The target is the cyclin N-terminal domain of G2/mitotic-specific cyclin-4 from Candida albicans.

Target sequence: EIFNYLHELENKFTPDPNYMDFQDDLKWEMRAVLIDWVVQVHARFNLFSETLYLTVNYIDRFLSKRRVSLSRFQLVGAVALFIAAKYEEINCPTVQEIAYMADNAYSIDEFLKAERFMIDVLEFDL

Starting antibody Fv, numbered sequentially along each chain: VH: QVQLVQSGAEVKKPGASVKVSCKAFGYRNLLRNTHWVRQAPGQGLEWVGWIYELLRLSNYAQKFQGRVTMTRDTSISTAYMELSRLRSDDTAVYYCARRWISGDIEWIWGQGTMVTVSS VL: DIQMTQSPSSVSASVGDRVTIACRASESILYFLNWYQQRPGKAPQLLIYAADNLESGVPSRFSGSGSGTDFTLTINSLQPEDFATYYCQQDGSAPTTFGGGTKLEIK

In silico complex, binder last:
């Protein structure tokens, strides 16, 4: 039932099905690795199912509109989850907790800058 | 089940280089990094750096900048740390460590590799 | 870098004693603190993660507490096998950093 709801929302906000063709450094198999990591983080913080679907949707919409270097690929996932959680959760993970799940590969400053950038990109397209 | 196995002990002369390997068994998620930590005899633990294999990111402690290089070979699940221009105060046990996420967040350590630098 | 200050540097105690080891971070690390036991010639062994969670297989006489900047490892009813050096580690900010260690000597 929860997975059926998530599937329906993905269909409503479907990004470009071929967006990886336009990415310089990324491939579809890497998306699977990123989503698996996102699922693990989502489970670790016991977040609502809607948060997960929004996260996946934000990732796909963002990658449809901007080229992302390999080194920043996980940052996209982490930022998408943080944004989704802020809109859907009563008790949102802190930016420090999200950064921790990415093994602190990105500074808090990098994370917050990426957040502002993603909001700008997605808001222009909403 | 997750385990890190390091290469054997090394004896080197000052000025030489050493390359230590760290092979991972039981890994499932590729989005993680390998940390390297050393411990000189009778001393505490000192972070050397990390390499984030899939993302091609690395970060080294300032005192090792220019002398350390961390690489990996994903086909054999192995990370490497190479330290050049060795000096006697580089004598230490070198550990690799990785964080494993499977509901909880744990650190898994290799057994350590003794590197002795003597003339 | 976040500096971890660990005290005492050494302690001598008898079997059955309660021992408390402190670790202070130079700035808040929330709950991202780990405790390790290291026996001579061995790699560090994780005892406690995320401040107060006992690693699988670790005896319940070990406990951790604290958050923010001040953390404590407590060993209740000290056993002969607890002779070792103990380290705290923060992993909440890059780079991960360690306390200077506490050598526990059993009389």
């Amino acid at each position: 039932e929860i997975f059926n709801y998530l599937h329906e929302l993905e269909n409503k906000f479907t990004p470009d099905p071929n967006y990886m063709d336009f990415q310089d450094d990324l491939k579809w198999e890497m998306r699977a690795v990123l989503i698996d990591w996102v699922v693990q983080v989502h489970a670790r913080f016991n977040l609502f199912s809607e948060t997960l679907y929004l996260t996946v949707n934000y990732i796909d919409r963002f990658l449809s509109k901007r080229r992302v270097s390999l080194s920043r690929f996980q940052l996209v996932g982490a930022v998408a989850l943080f944004i989704a959680a802020k809109y859907e959760e009563i008790n949102c993970p802190t930016v420090q907790e999200i950064a921790y799940m990415a093994d602190n590969a990105y500074s808090i400053d990098e994370f917050l800058k990426a957040e502002r950038f993603m909001i700008d990109v997605l808001e222009f397209d909403l | 089940q997750v385990q890190l196995v390091q290469s054997g002990a090394e004896v080197k002369k000052p000025g030489a280089s050493v390359k230590v390997s760290c092979k991972a068994f039981g890994y499932r998620n590729l989005l993680r990094n390998t940390h390297w930590v050393r411990q000189a005899p009778g001393q505490g633990l000192e972070w050397v750096g990390w390499i984030y294999e899939l993302l091609r990111l690395s970060n080294y402690a300032q005192k090792f900048q220019g002398r350390v290089t961390m690489t990996r070979d994903t086909s054999i699940s192995t990370a490497y740390m190479e330290l050049s221009r060795l000096r006697s105060d580089d004598t230490a046990v070198y550990y690799c460590a990785r964080r494993w996420i499977s509901g909880d967040i744990e650190w898994i350590w290799g057994q350590g590799t003794m590197v002795t630098v003597s003339s | 870098d976040i500096q971890m200050t660990q005290s005492p540097s050494s302690v001598s105690a008898s079997v059955g004693d309660r021992v408390t080891i402190a670790c202070r971070a130079s700035e808040s690390i929330l709950y991202f603190l780990n405790w390790y036991q290291q026996r001579p010639g061995k790699a560090p062994q994780l005892l406690i993660y995320a401040a107060d969670n006992l690693e699988s297989g670790v005896p319940s006489r070990f406990s951790g507490s604290g958050s923010g900047t001040d953390f404590t490892l407590t060993i209740n009813s000290l056993q002969p096998e607890d002779f070792a050096t103990y380290y705290c580690q923060q992993d909440g900010s890059a780079p991960t950093t360690f306390g200077g260690g506490t050598k526990l000597e059993i009389k």

Every structure and every verdict on binding here comes from computation, with nothing measured in an experiment.

The first mutant combines heavy p.Leu55Ile with light p.Asp91Trp and is less likely to bind, by the model, than the starting design. Light Asp91 lies against target Tyr100 and hydrogen-bonds to it. Tryptophan gives up that bond, although it gains one to target Asp103 and keeps the backbone bond to target Asn104. Heavy position 55 only grazes the target with either side chain. Several other contacts shift, so the large indole may be crowding its neighbours, but neither substitution can be blamed alone. The starting design remains the baseline.

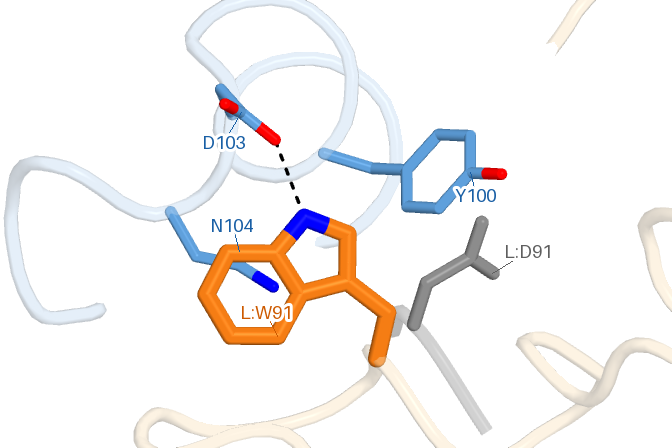
Light p.Asp91Trp beside target Tyr100, Asp103 and Asn104, with the old side chain gray, the new one orange and target residues blue. Throughout, dashed lines are the polar contacts of just the one model drawn; a bond that most other predictions lack is treated as absent in the text.

Pairing heavy p.Leu57Tyr with light p.Asp91Ile makes binding far less likely in the model. In the baseline, heavy Leu57 rests on target Ser71, and light Asp91 engages target Tyr100 and Asn104. The mutant cannot be placed reliably on the target, so there are no new contacts to compare. Both mutants that replace light Asp91 fare worse, which suggests keeping it, though each carries another substitution.

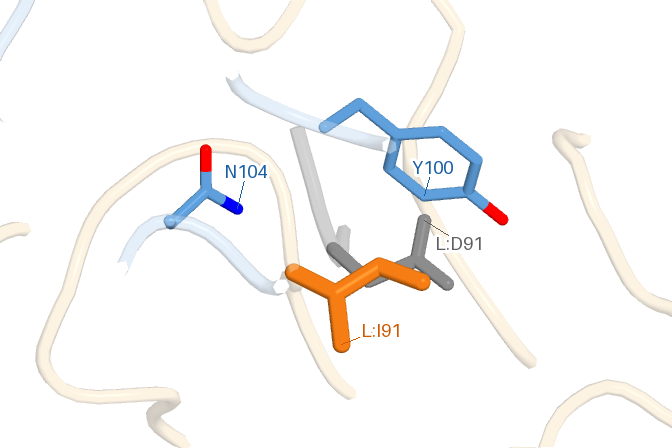
Light p.Asp91Ile with target Tyr100 and Asn104.

With heavy p.Arg99Lys, the model finds the antibody slightly more likely to bind. This CDR-H3 arginine forms a salt bridge with target Asp103, touches target Tyr100 and hydrogen-bonds to that tyrosine's backbone. Lysine keeps the salt bridge but lets go of the tyrosine, and light Asp91 loses its hydrogen bond there too. A slimmer positive side chain seems sufficient beside the acidic residue, although the contacts do not explain the small gain. This mutant becomes the baseline.

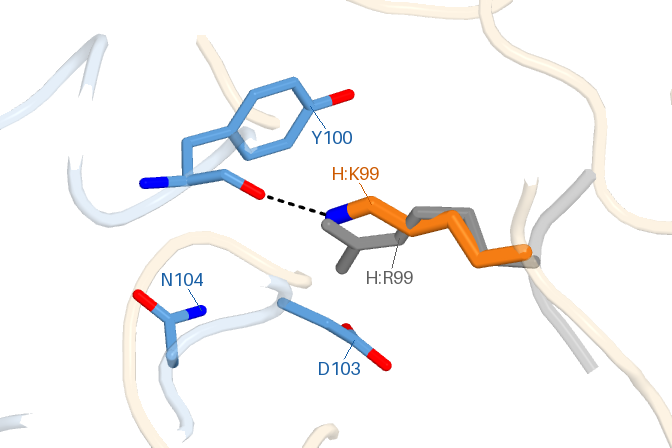
Heavy p.Arg99Lys with target Tyr100, Asp103 and Asn104.

Heavy p.Asn33Pro together with heavy p.Ile105Leu leaves the predicted likelihood of binding about the same. In CDR-H1, proline still touches target Asp103 but cannot supply asparagine's hydrogen bond, and heavy His35 loses its bond to the same residue. In CDR-H3, leucine covers target Tyr100 and Met101 as isoleucine does. New salt bridges, from heavy Arg32 to target Asp103 and from heavy Asp104 to target Arg44, may offset the losses. Neither substitution is kept.

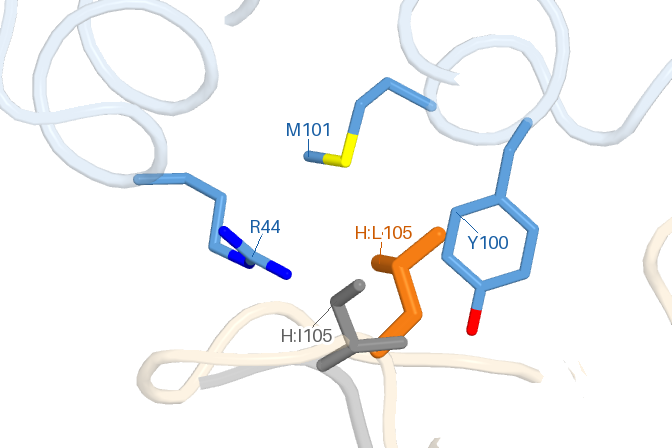
Heavy p.Ile105Leu with target Arg44, Tyr100 and Met101.

The light p.Ser93Thr mutant is about as likely to bind as the baseline, by the model. Serine and threonine alike only brush target Asn104 from CDR-L3, so the added methyl group appears to find little to engage. A few heavy-chain contacts rearrange without net benefit, and serine stays.

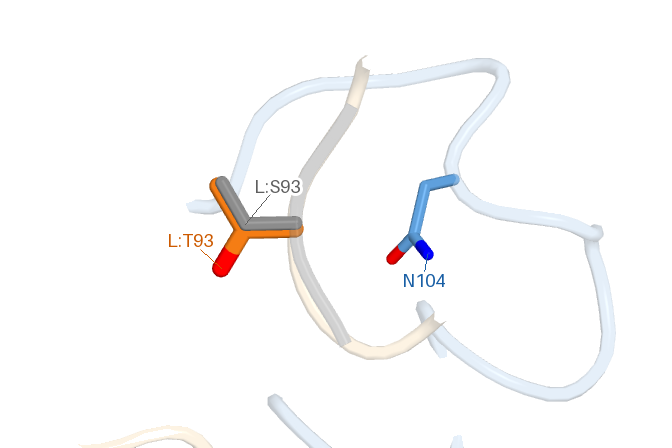
Light p.Ser93Thr beside target Asn104.

Combining heavy p.Ile105Leu with light p.Ala94Ser makes binding neither more nor less likely in the model. The leucine holds on to target Tyr100 but loses target Met101, while the serine settles against target Asn104, which alanine hardly reaches. Around target Asp103, heavy Arg32 and Asn33 gain contacts as heavy His35 and Lys99 lose some. These exchanges seem to cancel, and the baseline is unchanged.

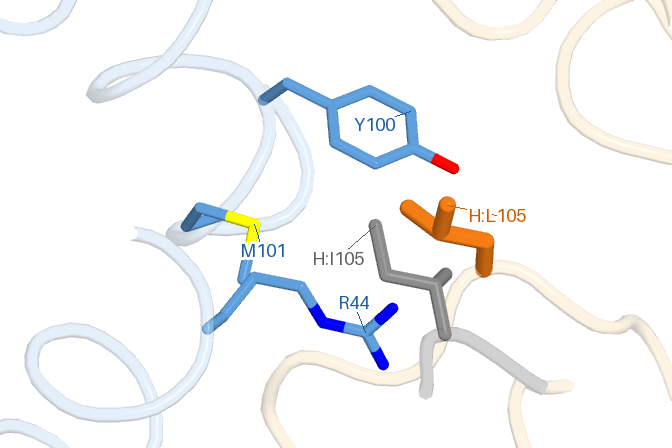
Heavy p.Ile105Leu near target Arg44, Tyr100 and Met101.

On its own, heavy p.Asn33Leu gives an antibody that the model considers less likely to bind. Leucine stays against target Asp103 without asparagine's hydrogen bond, and heavy Ile105 loses touch with target Met101. The missing bond is probably not the whole explanation, because the earlier proline mutant also lacks it and holds level. A bulkier nonpolar group beside a charged carboxylate may be the greater problem. Asparagine is retained.

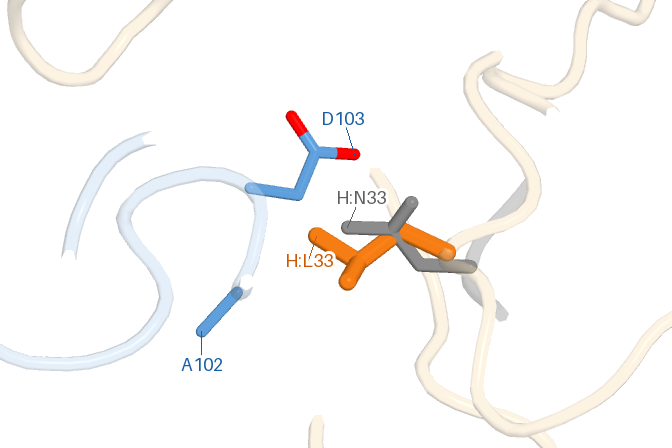
Heavy p.Asn33Leu with target Ala102 and Asp103.

The mutant carrying heavy p.Arg32Gln and light p.Ala94Ser is more likely to bind, by the model. Neither arginine nor glutamine at heavy position 32 holds a lasting contact with the target here, and light position 94 only skims target Asn104 before and after. The contacts therefore do not explain the gain, and since neither substitution is tested alone, neither can take the credit. Both enter the baseline.

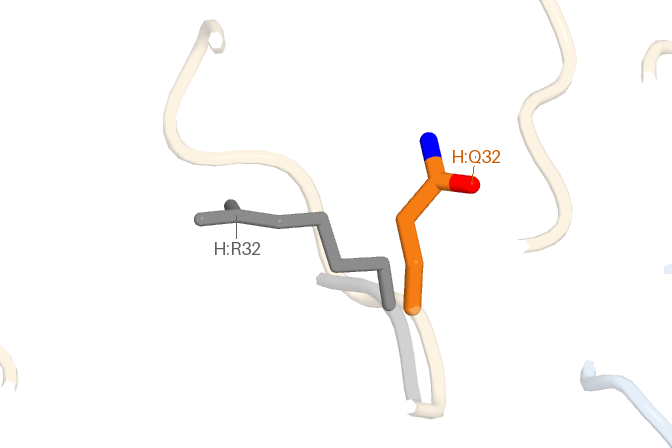
Heavy p.Arg32Gln, with no target residue close enough to be drawn.

Tried alone, heavy p.Asn33Pro leaves the modelled chance of binding essentially unchanged. Proline again touches target Asp103 without hydrogen-bonding to it. Bonds appear elsewhere, from heavy Tyr27 and Asn29 to target Asp36 and from heavy Tyr52 to the backbone of target Ala102, and these may compensate. Set beside the leucine result, this suggests that a compact side chain matters more here than the bond itself. The baseline keeps asparagine.

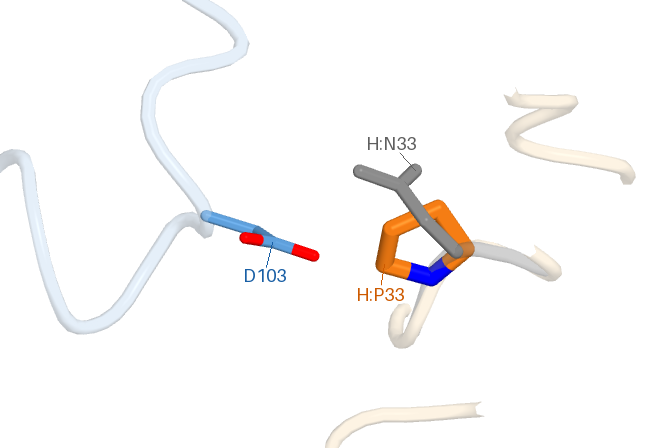
Heavy p.Asn33Pro beside target Asp103.

After heavy p.Ile101Leu, the model rates binding about as likely as before. Both isomers lie against target Gln40 and Met101, so this part of CDR-H3 appears to accept an aliphatic side chain with either branching pattern. Heavy Lys99 loses its hydrogen bond to the target backbone, while heavy Asn29 and Leu57 pick up contacts. The substitution is not carried forward.

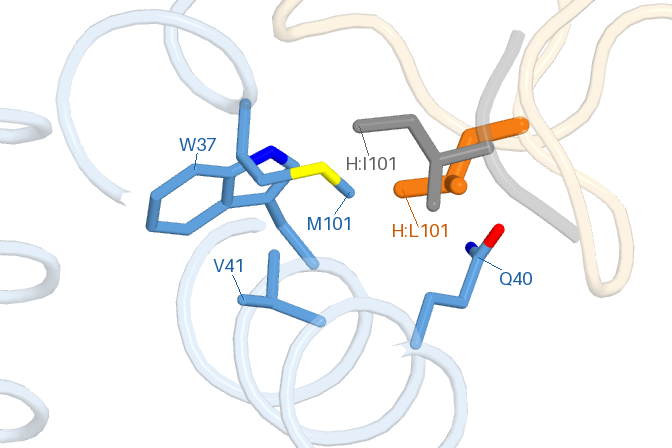
Heavy p.Ile101Leu with target Trp37, Gln40, Val41 and Met101.

Heavy p.Lys99Met makes the antibody less likely to bind, according to the model. In the current baseline, lysine forms a salt bridge with target Asp103 and a hydrogen bond to the backbone of target Tyr100. Methionine has a similar length and fits against target Tyr100, Met101 and Asp103, but makes neither polar interaction. Since arginine and lysine both serve here, positive charge is probably what the site favors. Lysine stays.

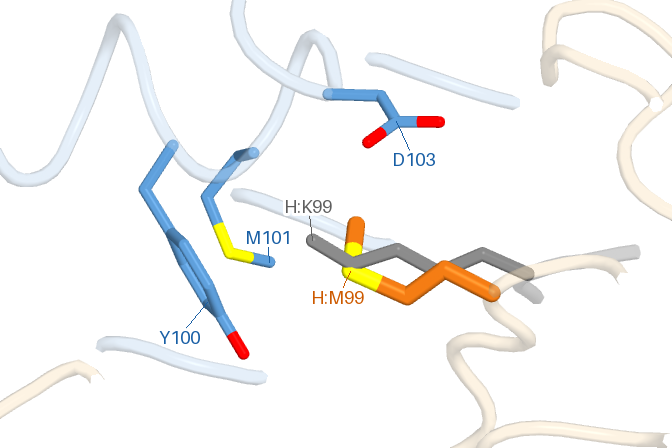
Heavy p.Lys99Met with target Tyr100, Met101 and Asp103.

With heavy p.Leu31Gln, binding becomes far less likely in the model. This CDR-H1 leucine nestles among target Val33, Leu34, Trp37 and Gln74, a largely hydrophobic patch formed by helices. Glutamine retains only the tryptophan contact, and heavy Asn33 and Arg56 lose contacts as well. A polar amide is costly to remove from water and probably fills this patch poorly. The baseline keeps leucine.

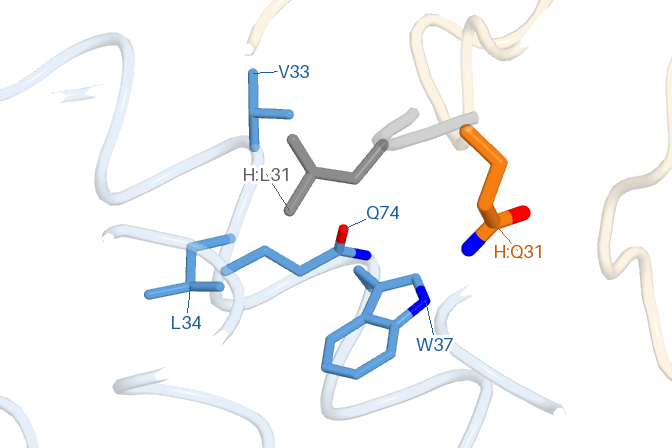
Heavy p.Leu31Gln with target Val33, Leu34, Trp37 and Gln74.

The heavy p.Tyr52Asn mutant is more likely to bind, by the model. The CDR-H2 tyrosine hydrogen-bonds to target Gln74 and leans on both that residue and target Ala105, whereas asparagine scarcely reaches the glutamine. Meanwhile heavy Asn29 gains a bond to target Asp36 and heavy Leu57 meets target Tyr106, though heavy Ile105 leaves target Met101. The local losses do not account for the improvement, but removing the ring may let the neighbouring loops settle better. This mutant becomes the baseline.

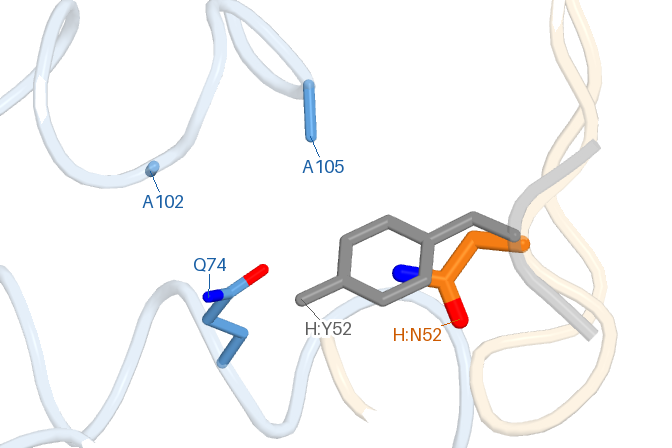
Heavy p.Tyr52Asn with target Gln74, Ala102 and Ala105.

Heavy p.Lys99Arg with light p.Thr96Tyr produces no real change in the predicted likelihood of binding. Arginine adds a bond to the backbone of target Met101 and a salbridge to target Asp103, which lysine only touches in this baseline. Tyrosine hydrogen-bonds to target Asp103 and Asn104, where threonine has no persistent contact. Heavy Asn33, however, loses its bond to the target backbone. The new polar contacts may only repay the cost of shedding water, and neither substitution is adopted.

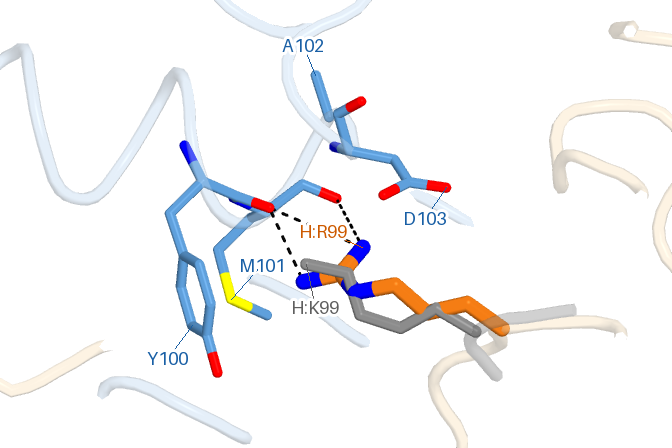
Heavy p.Lys99Arg with target Tyr100, Met101, Ala102 and Asp103.

Joining heavy p.Leu31Tyr to light p.Gly92Tyr leaves the antibody slightly less likely to bind in the model. Heavy Tyr31 keeps target Val33, Leu34 and Gln74, reaches target Phe73 and bonds to the backbone of target Met30, but loses target Trp37. Light Tyr92 bonds through its backbone to target Asn104, which glycine only grazes. An aromatic ring seems to suit the hydrophobic patch better than glutamine does, although the paired substitution blurs that comparison. The baseline stands.

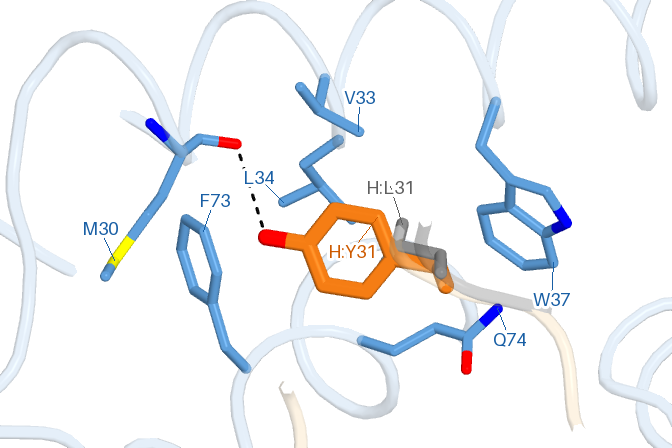
Heavy p.Leu31Tyr with target Met30, Val33, Leu34, Trp37, Phe73 and Gln74.

The best design overall carries heavy p.Arg32Gln, p.Tyr52Asn and p.Arg99Lys with light p.Ala94Ser. By the model, it is far more likely to bind than the starting antibody, and its interface is predicted with confidence.

Final sequence: VH: QVQLVQSGAEVKKPGASVKVSCKAFGYRNLLQNTHWVRQAPGQGLEWVGWINELLRLSNYAQKFQGRVTMTRDTSISTAYMELSRLRSDDTAVYYCARKWISGDIEWIWGQGTMVTVSS VL: DIQMTQSPSSVSASVGDRVTIACRASESILYFLNWYQQRPGKAPQLLIYAADNLESGVPSRFSGSGSGTDFTLTINSLQPEDFATYYCQQDGSSPTTFGGGTKLEIK

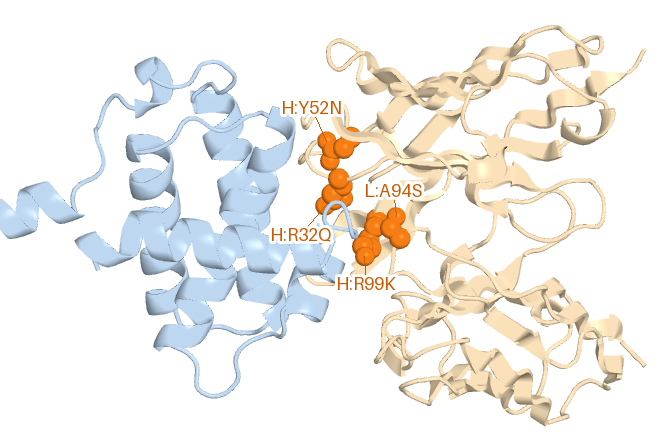
The whole final complex, with the target pale blue, the binder pale orange and the side chains that differ from the start as orange spheres.

Against this target, the predictions favor a hydrophobic anchor at heavy position 31, with leucine covering target Val33, Leu34, Trp37 and Gln74. Around target Asp103, they favor a positive side chain at heavy position 99, with lysine slightly ahead of arginine, and a compact residue at heavy position 33, alongside the hydrogen-bonding heavy His35. Aliphatic residues suit heavy positions 101 and 105, next to target Met101 and Tyr100. Asparagine is preferred to tyrosine at heavy position 52, and heavy Gln32 with light Ser94 is favored as a pair, for reasons the contacts leave open.

The modelled interface also rests on heavy Asn29 bonding to target Asp36, on heavy Trp50, Leu55, Arg56 and Leu57 in CDR-H2, and on light Leu30, Tyr31 and Phe32 along the target helix bearing Gln96, Glu97 and Tyr100, though none of these is varied alone. The predictions argue against a polar amide at heavy position 31, a bulky nonpolar residue at heavy position 33, loss of charge at heavy position 99 and, more tentatively, hydrophobic replacements for light Asp91.